# Reading the interface between a minibinder and RsfS

The starting design was a 73-residue minibinder that laid two helices and a loop against RsfS, the bacterial ribosomal silencing factor. All structures and binding outcomes here were computed, not measured.

Target sequence: MNSQELALKTANLILQKKGLNILVMDLRELTTVTDFFVIASASSDTQVKAIADFVKEETKKIDERPWHNEGYSNLSWVLLDFVNVVVHIFLDDTRKFYNLEGLWADAEVTEVKD

Starting binder: RSLFPPTGNLNPKEALAIALHILVDRAKKSDDKADRKRVARHIIKFLRDFIEEKGSTEDYQKVLAYAEELLAQ

Structure prediction before any mutation:
């Protein structure tokens, strides 16, 4: 599965688990170190875990596993690193505080919604 | 293991340093010098703006120094 397909797949999985404000950021014209960020909000730490677990479970079925993950111990920000796609699942207040999408403010952004 | 000690209980505020460190590490391994400098510039601008508004930590200063070193190459 190419990186764009994986980014859209993970974004749609997040949507299925009621993730909010889902952004796919295209970094391919800005850098070679990764291709996409996928950024989404959740309303509770329980939902952050539910979304992150679902993404991991469903992508495993297509032989896509994160090489690295962080944040499972506190669930305010979970990072799933698929190398060419990096998924970020935040509690809404944590997302607003860090403003990670500002790191790549010049990227093309697609909002994924119903 | 510079930014991510094996405590079994990572401080949630360290997550930004982790996310940025991943990008700097990958940029250091890139054969494309212009790409390495572009990544470094994005991280430096973001961190300086973040530190000015929200304050600094030792971990943020380490990542900033790392990115500045990469830019100087």
């Amino acid at each position: 599965m190419n990186s764009q397909e994986l980014a859209l797949k993970t974004a749609n999985l997040i949507l299925q688990k009621k993730g909010l404000n889902i952004l796919v950021m295209d970094l391919r014209e800005l850098t070679t170190v990764t291709d996409f960020f996928v950024i989404a909000s959740a309303s509770s730490d329980t939902q952050v875990k539910a979304i992150a677990d679902f993404v991991k479970e469903e992508t495993k079925k297509i032989d896509e596993r994160p090489w690295h993950n962080e944040g499972y111990s506190n669930l305010s920000w979970v990072l799933l690193d698929f190398v060419n796609v990096v998924v970020h699942i935040f509690l809404d207040d944590t997302r607003k505080f860090y403003n990670l999408e500002g790191l790549w403010a010049d990227a093309e952004v697609t909002e994924v919604k119903d | 293991r510079s930014l991510f000690p094996p405590t079994g209980n990572l401080n949630p505020k360290e997550a930004l340093a982790i996310a940025l460190h991943i990008l700097v590490d990958r940029a250091k391994k890139s054969d494309d010098k212009a790409d390495r400098k572009r990544v470094a510039r994005h991280i430096i601008k973001f961190l300086r703006d973040f530190i000015e508004e929200k304050g600094s930590t030792e971990d943020y200063q380490k990542v900033l120094a790392y990115a500045e070193e990469l830019l100087a190459q």

The binder's first helix set A15, L16 and A19 against target W77, while its R26 formed a salt bridge with target D81. Along the second helix, D35 hydrogen-bonded to target T31 and T32, and H42, F46 and F50 covered the target stretch from F97 to D106. In the leading loop, L10 rested on target E70.

## Step 1: L10I and L16H

The binder bearing L10I and L16H fell far short of the start in predicted binding. No reliable pose emerged. L10 had touched target E70, and L16 had lain against target W77 and Y98, an aromatic patch that probably suits polar histidine poorly. The start remained the template, the best design so far.

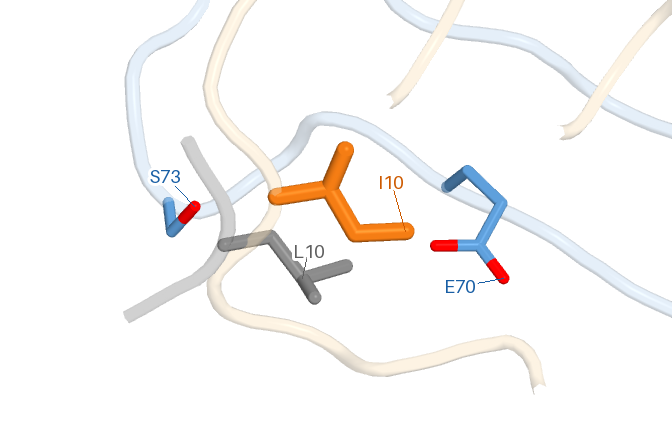
L10I beside target E70 and S73, with the old side chain gray, the new one orange and target residues blue. Throughout, dashed lines are the polar contacts of just the one model drawn; the text follows the consensus of the predictions, so the two can differ.

## Step 2: R26L and D35F

With R26L and D35F, the binder ended up far weaker in the model, without a trustworthy placement. Hydrophobic side chains cannot reproduce R26's salt bridge to target D81 or D35's side-chain hydrogen bonds to the target threonines, so either loss could have mattered.

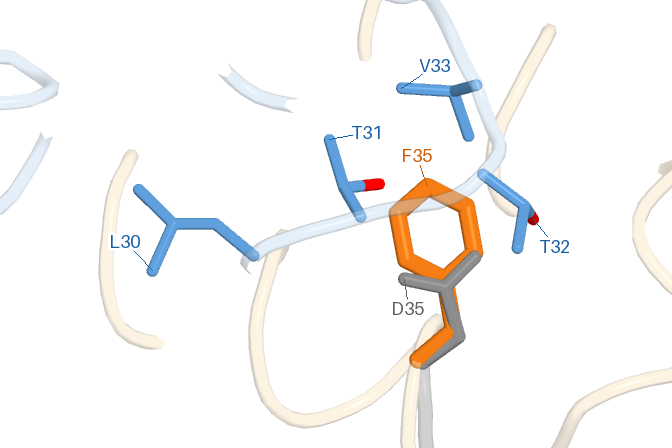
D35F laid onto the template's pose, near target L30, T31, T32 and V33.

## Step 3: L10A and K13P

Once mutated by L10A and K13P, the binder was predicted to bind far more strongly, and it became the template. A10 still touched target E70 and added a backbone hydrogen bond to it. Binder N9 also bonded to E70, and binder G8 paired with the backbone of target G71 and Y72, although binder A19 left target W77.

P13, like the lysine, only grazed target Y98. Alanine may have let the loop settle closer, or proline may have steadied the start of the helix.

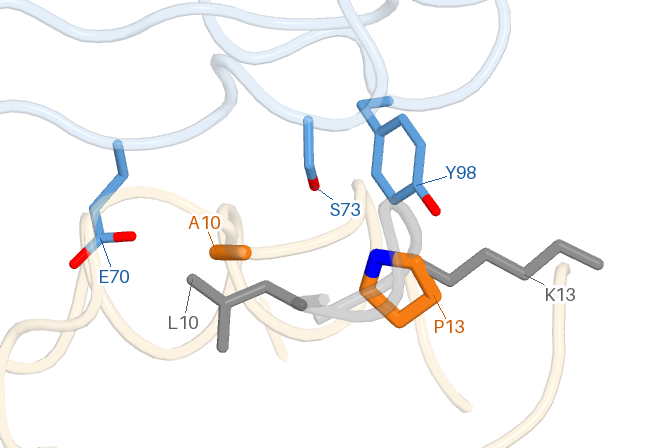
L10A and K13P with target E70, S73 and Y98.

## Step 4: L16M and F46E

Given L16M and F46E, the model expected greatly diminished binding. M16 kept leucine's aromatic partners, but where F46 had covered target N99, L100, G102 and L103, glutamate retained only L103. Binder L20, R26 and R38 also lost contacts. Placing a charge on this largely nonpolar patch was the likelier problem.

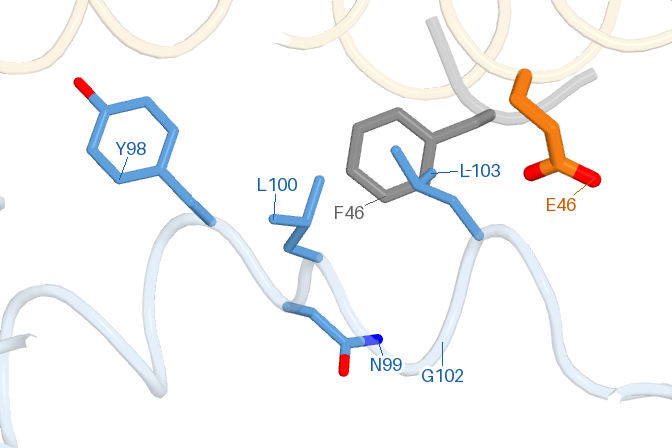
F46E against target Y98, N99, L100, G102 and L103.

## Step 5: N9Q and F46L

The variant carrying N9Q and F46L scored far below the template in predicted binding. Its position on the target was uncertain. N9 had nestled against target S73, where a longer amide might fit badly, while leucine lacks the broad face that F46 had presented around target G102.

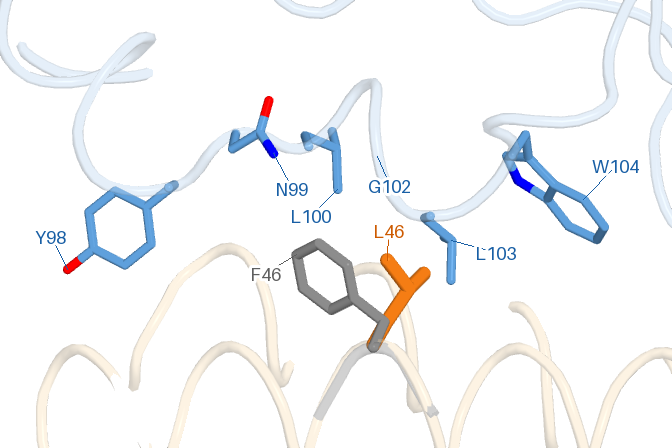
F46L overlaid on the template's pose, with target residues including N99, G102 and L103.

## Step 6: I18M and I43M

As for I18M and I43M, computed binding ended up much worse. Position 18 still lay on target E70, and position 43 still only brushed target L103, so the contacts do not explain the drop.

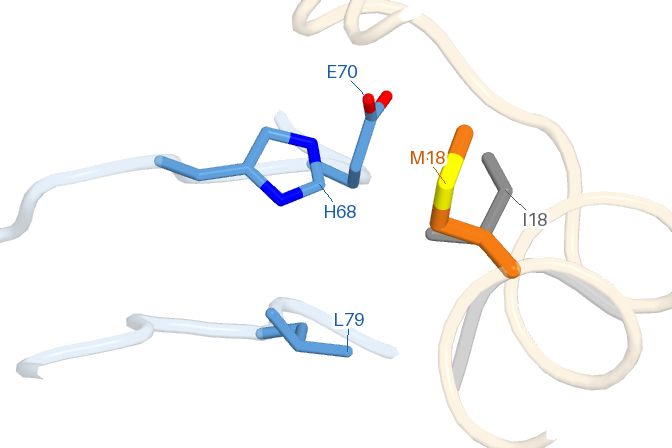
I18M near target H68, E70 and L79.

## Step 7: A10Q and F46E

With A10Q and F46E introduced, the binder was expected to bind far less strongly. No convincing complex formed in the model. Glutamine may have crowded the loop at target E70, while glutamate again removed the ring that had covered target L103.

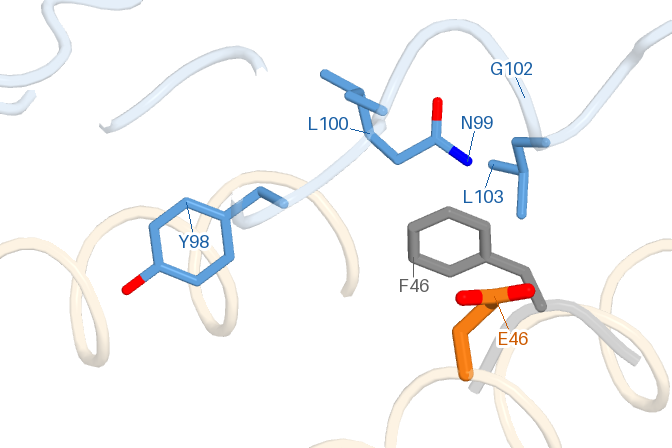
F46E with target Y98, N99, L100, G102 and L103.

## Step 8: G8Q and R26D

Given G8Q and R26D, the prediction was for sharply reduced binding. The binder could not be placed reliably. Glycine's conformational freedom may have enabled the backbone pairing with target G71 and Y72, and aspartate at 26 would bring a like charge toward target D81.

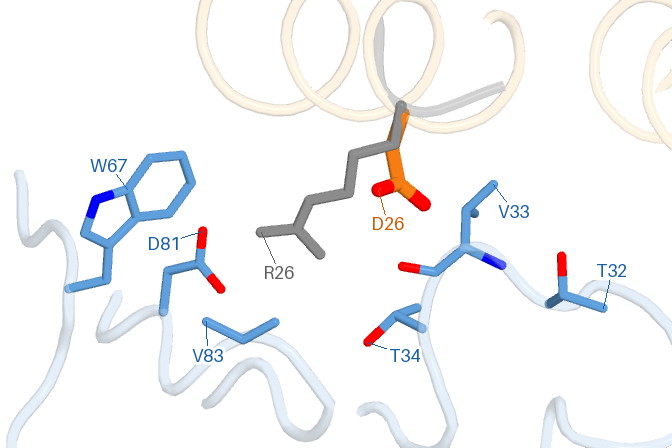
R26D superposed on the template's pose, near target V33, D81 and V83.

## Step 9: A15L and R26H

The binder bearing A15L and R26H was predicted to underperform the template badly. L15 extended alanine's contact with target W77 to E70 and L79. H26 still touched target V33 and V83 but lost the D81 salt bridge and the hydrogen bond to V83's backbone, plausibly because histidine is shorter and mostly neutral. Elsewhere, binder I22 and L23 gained contacts, while binder H42 let go of target L103 and D106.

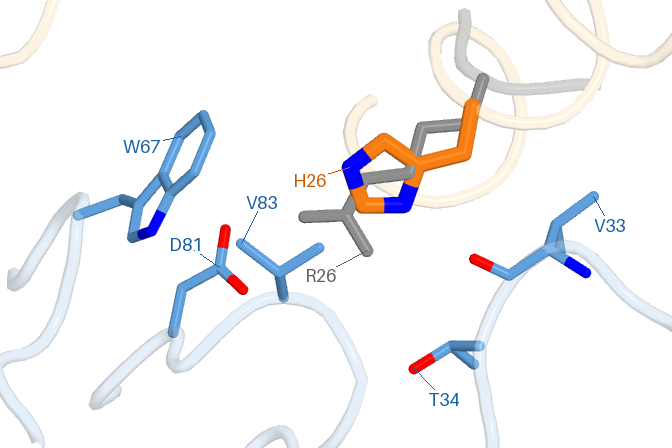
R26H among target V33, T34, W67, D81 and V83.

## Step 10: A10L and V39M

With A10L and V39M, modelled binding came out far worse. There was no dependable pose to inspect. Restoring leucine may have undone the loop's close fit at target E70, and methionine may have been too long where V39 had met target V33.

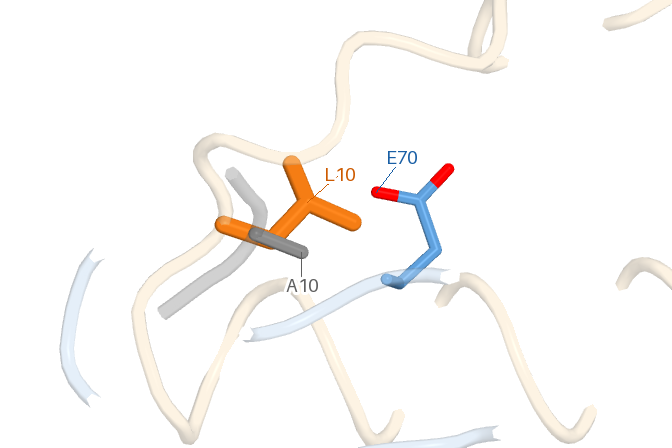
A10L beside target E70.

## Step 11: R38V and F50L

When changed by R38V and F50L, the binder was predicted to bind less strongly. Valine gave up arginine's hydrogen bond to the backbone of target L30. L50 kept target Y98 but lost F97, suggesting that a ring spans this aromatic pair better.

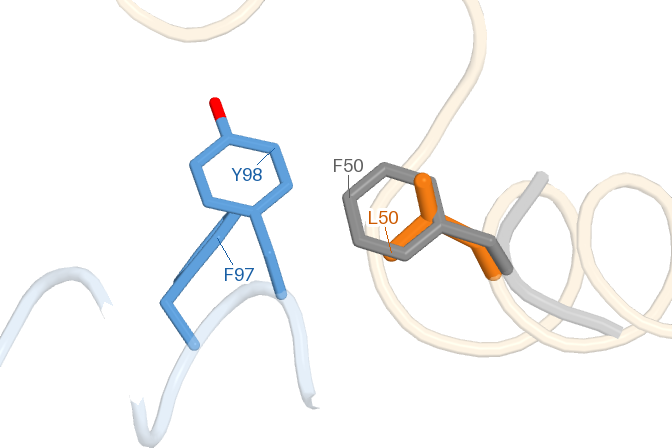
F50L facing target F97 and Y98.

## Step 12: A10I and R26P

Given A10I and R26P, the model expected much poorer binding. It found no credible arrangement of the pair. Isoleucine added branched bulk near target E70, while proline removed the charge partner of target D81 and probably distorted the first helix.

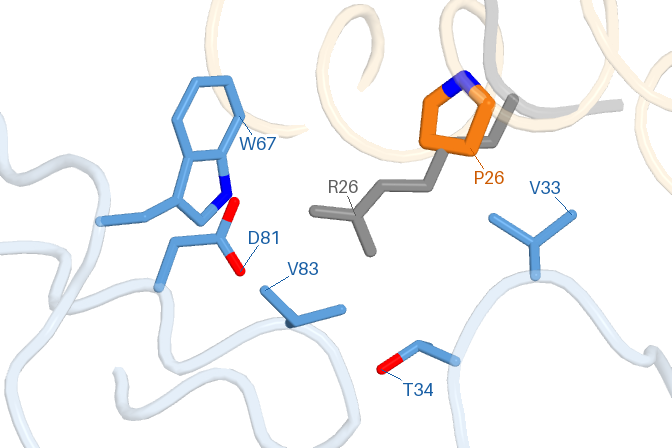
R26P near target V33, D81 and V83.

## Step 13: S2N and P6Q

The binder carrying S2N and P6Q outperformed the template in predicted binding and replaced it. Position 2 made no lasting target contact before or after, and Q6 leaned on target H68 as proline had. The contacts leave this gain unexplained.

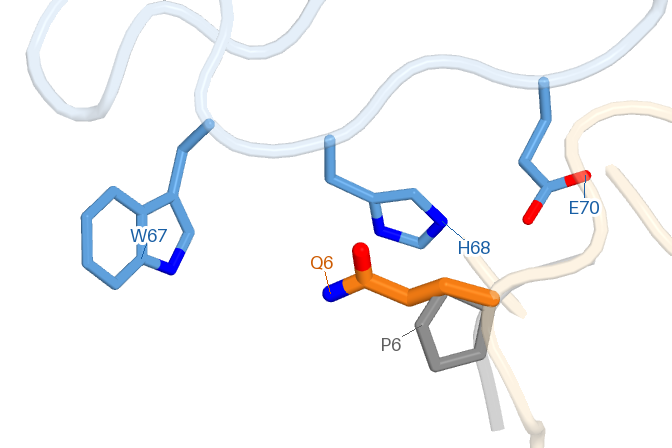
P6Q alongside target W67, H68 and E70.

## Step 14: L16S and F46Y

As for L16S and F46Y, predicted affinity ended up far lower. The pose was unresolved. Serine would leave target W77 and Y98 poorly covered, and tyrosine's hydroxyl might lack room near target G102.

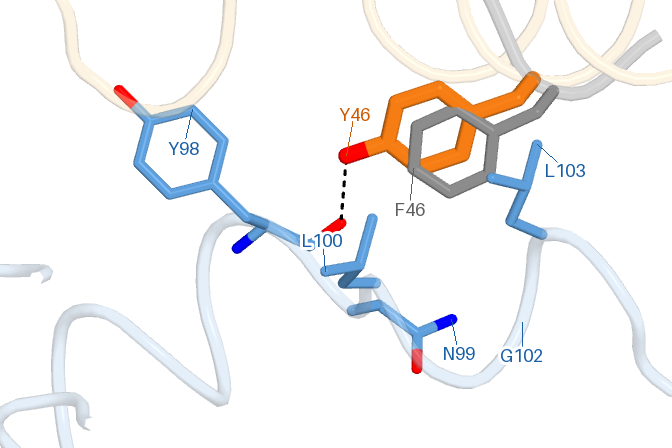
F46Y against target Y98, N99, L100, G102 and L103.

## Step 15: H42R and I43V

Mutated by H42R and I43V, the binder was expected to bind more strongly, and it became the template. R42 kept histidine's packing against target L103 and W104, added a hydrogen bond to L103's backbone, and made a salt bridge with target D106 where histidine had hydrogen-bonded. V43, like isoleucine, scarcely reached target L103.

Binder P12 gained packing on target N74, while binder A10, R38 and F46 shed contacts. Arginine's reach and charge offer a plausible explanation, though H42R was never tested alone.

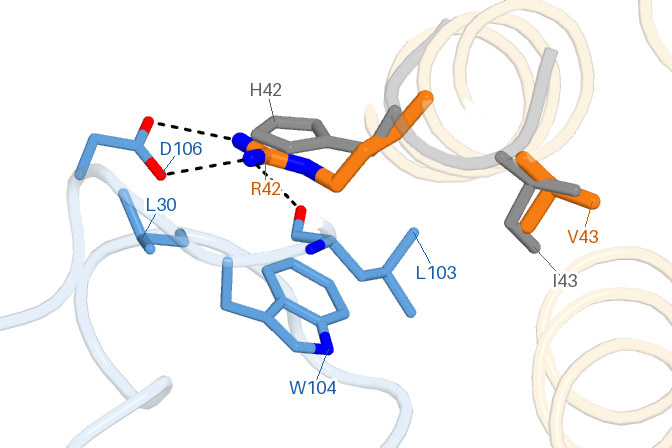
H42R and I43V with target L30, L103, W104 and D106.

## Step 16: A10N and R38M

Given A10N and R38M, computed binding was greatly diminished. The binder shifted: N10 left target E70 and merely skimmed S76 and T94, while binder Q6 and T7 lost target H68 and E70, respectively. Where R38 had grazed target L30, methionine settled on target T31 and W104, apparently without making up for the displaced loop.

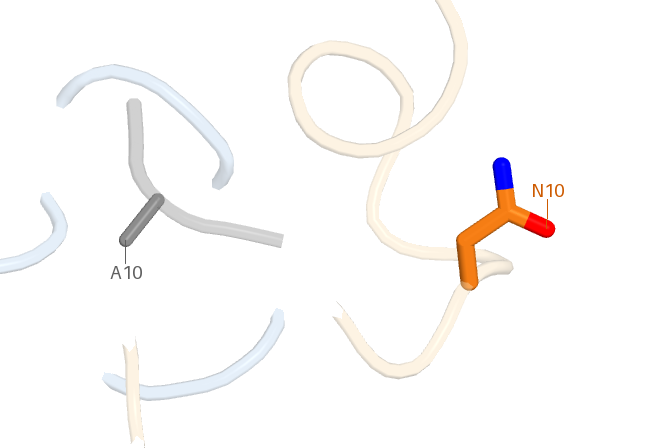
A10N with the old binder laid onto the new pose, and no target residue near enough to draw.

## Step 17: A15L and I22L

The binder bearing A15L and I22L was predicted to perform much like the template, which was retained. L15 again reached target E70, W77 and L79, and L22 packed against target D81, which isoleucine had only brushed. The extra packing brought no evident benefit. This points to R26H as the liability in step 9, unless other differences compensated for A15L here.

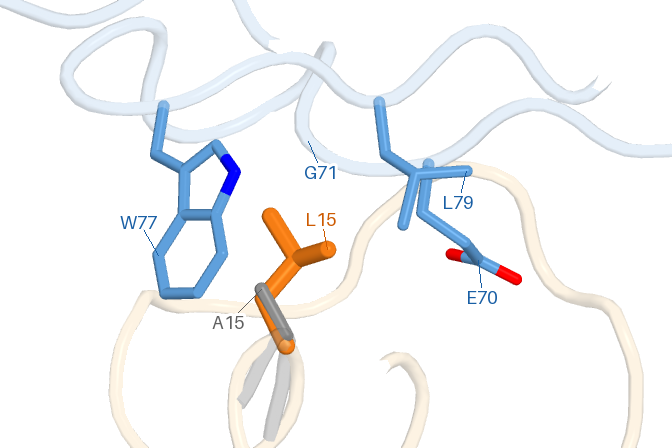
A15L among target E70, G71, W77 and L79.

## What RsfS wants from a binder

The best design came from step 15. It carried S2N, P6Q, L10A, K13P, H42R and I43V, and was predicted to bind far better than the start, in a confidently modelled complex.

Final binder: RNLFPQTGNANPPEALAIALHILVDRAKKSDDKADRKRVARRVIKFLRDFIEEKGSTEDYQKVLAYAEELLAQ

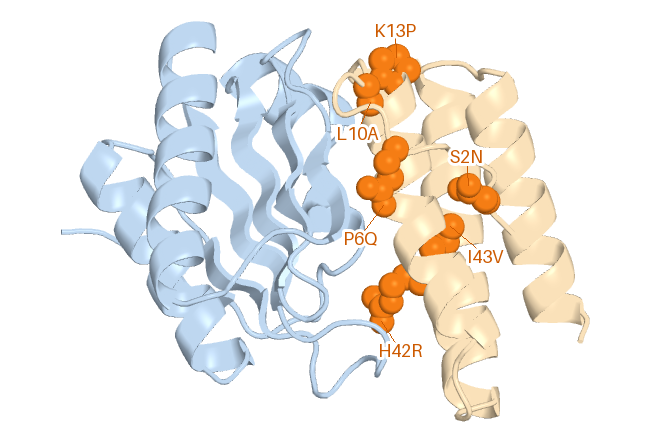
The final complex, with the target pale blue, the binder pale orange and side chains that differ from the start as orange spheres.

Because mutations came in pairs, preferences at single positions remain inferences. The predictions favor small residues in the binder's loop, G8 and A10, whose backbone can hydrogen-bond along target E70 to Y72, together with P13 in the adjoining helix. They favor a nonpolar center, with binder L16 on target W77 and Y98, binder F46 over target G102 and L103, and binder F50 across target F97 and Y98. Around it, they favor binder arginines at 26 and 42 to meet target D81 and D106, with binder D35 retained against target T31 and T32.

The changes to avoid, by these predictions, are extra bulk at binder positions 8 and 10, polar residues at 16, and replacement of R26 or F46.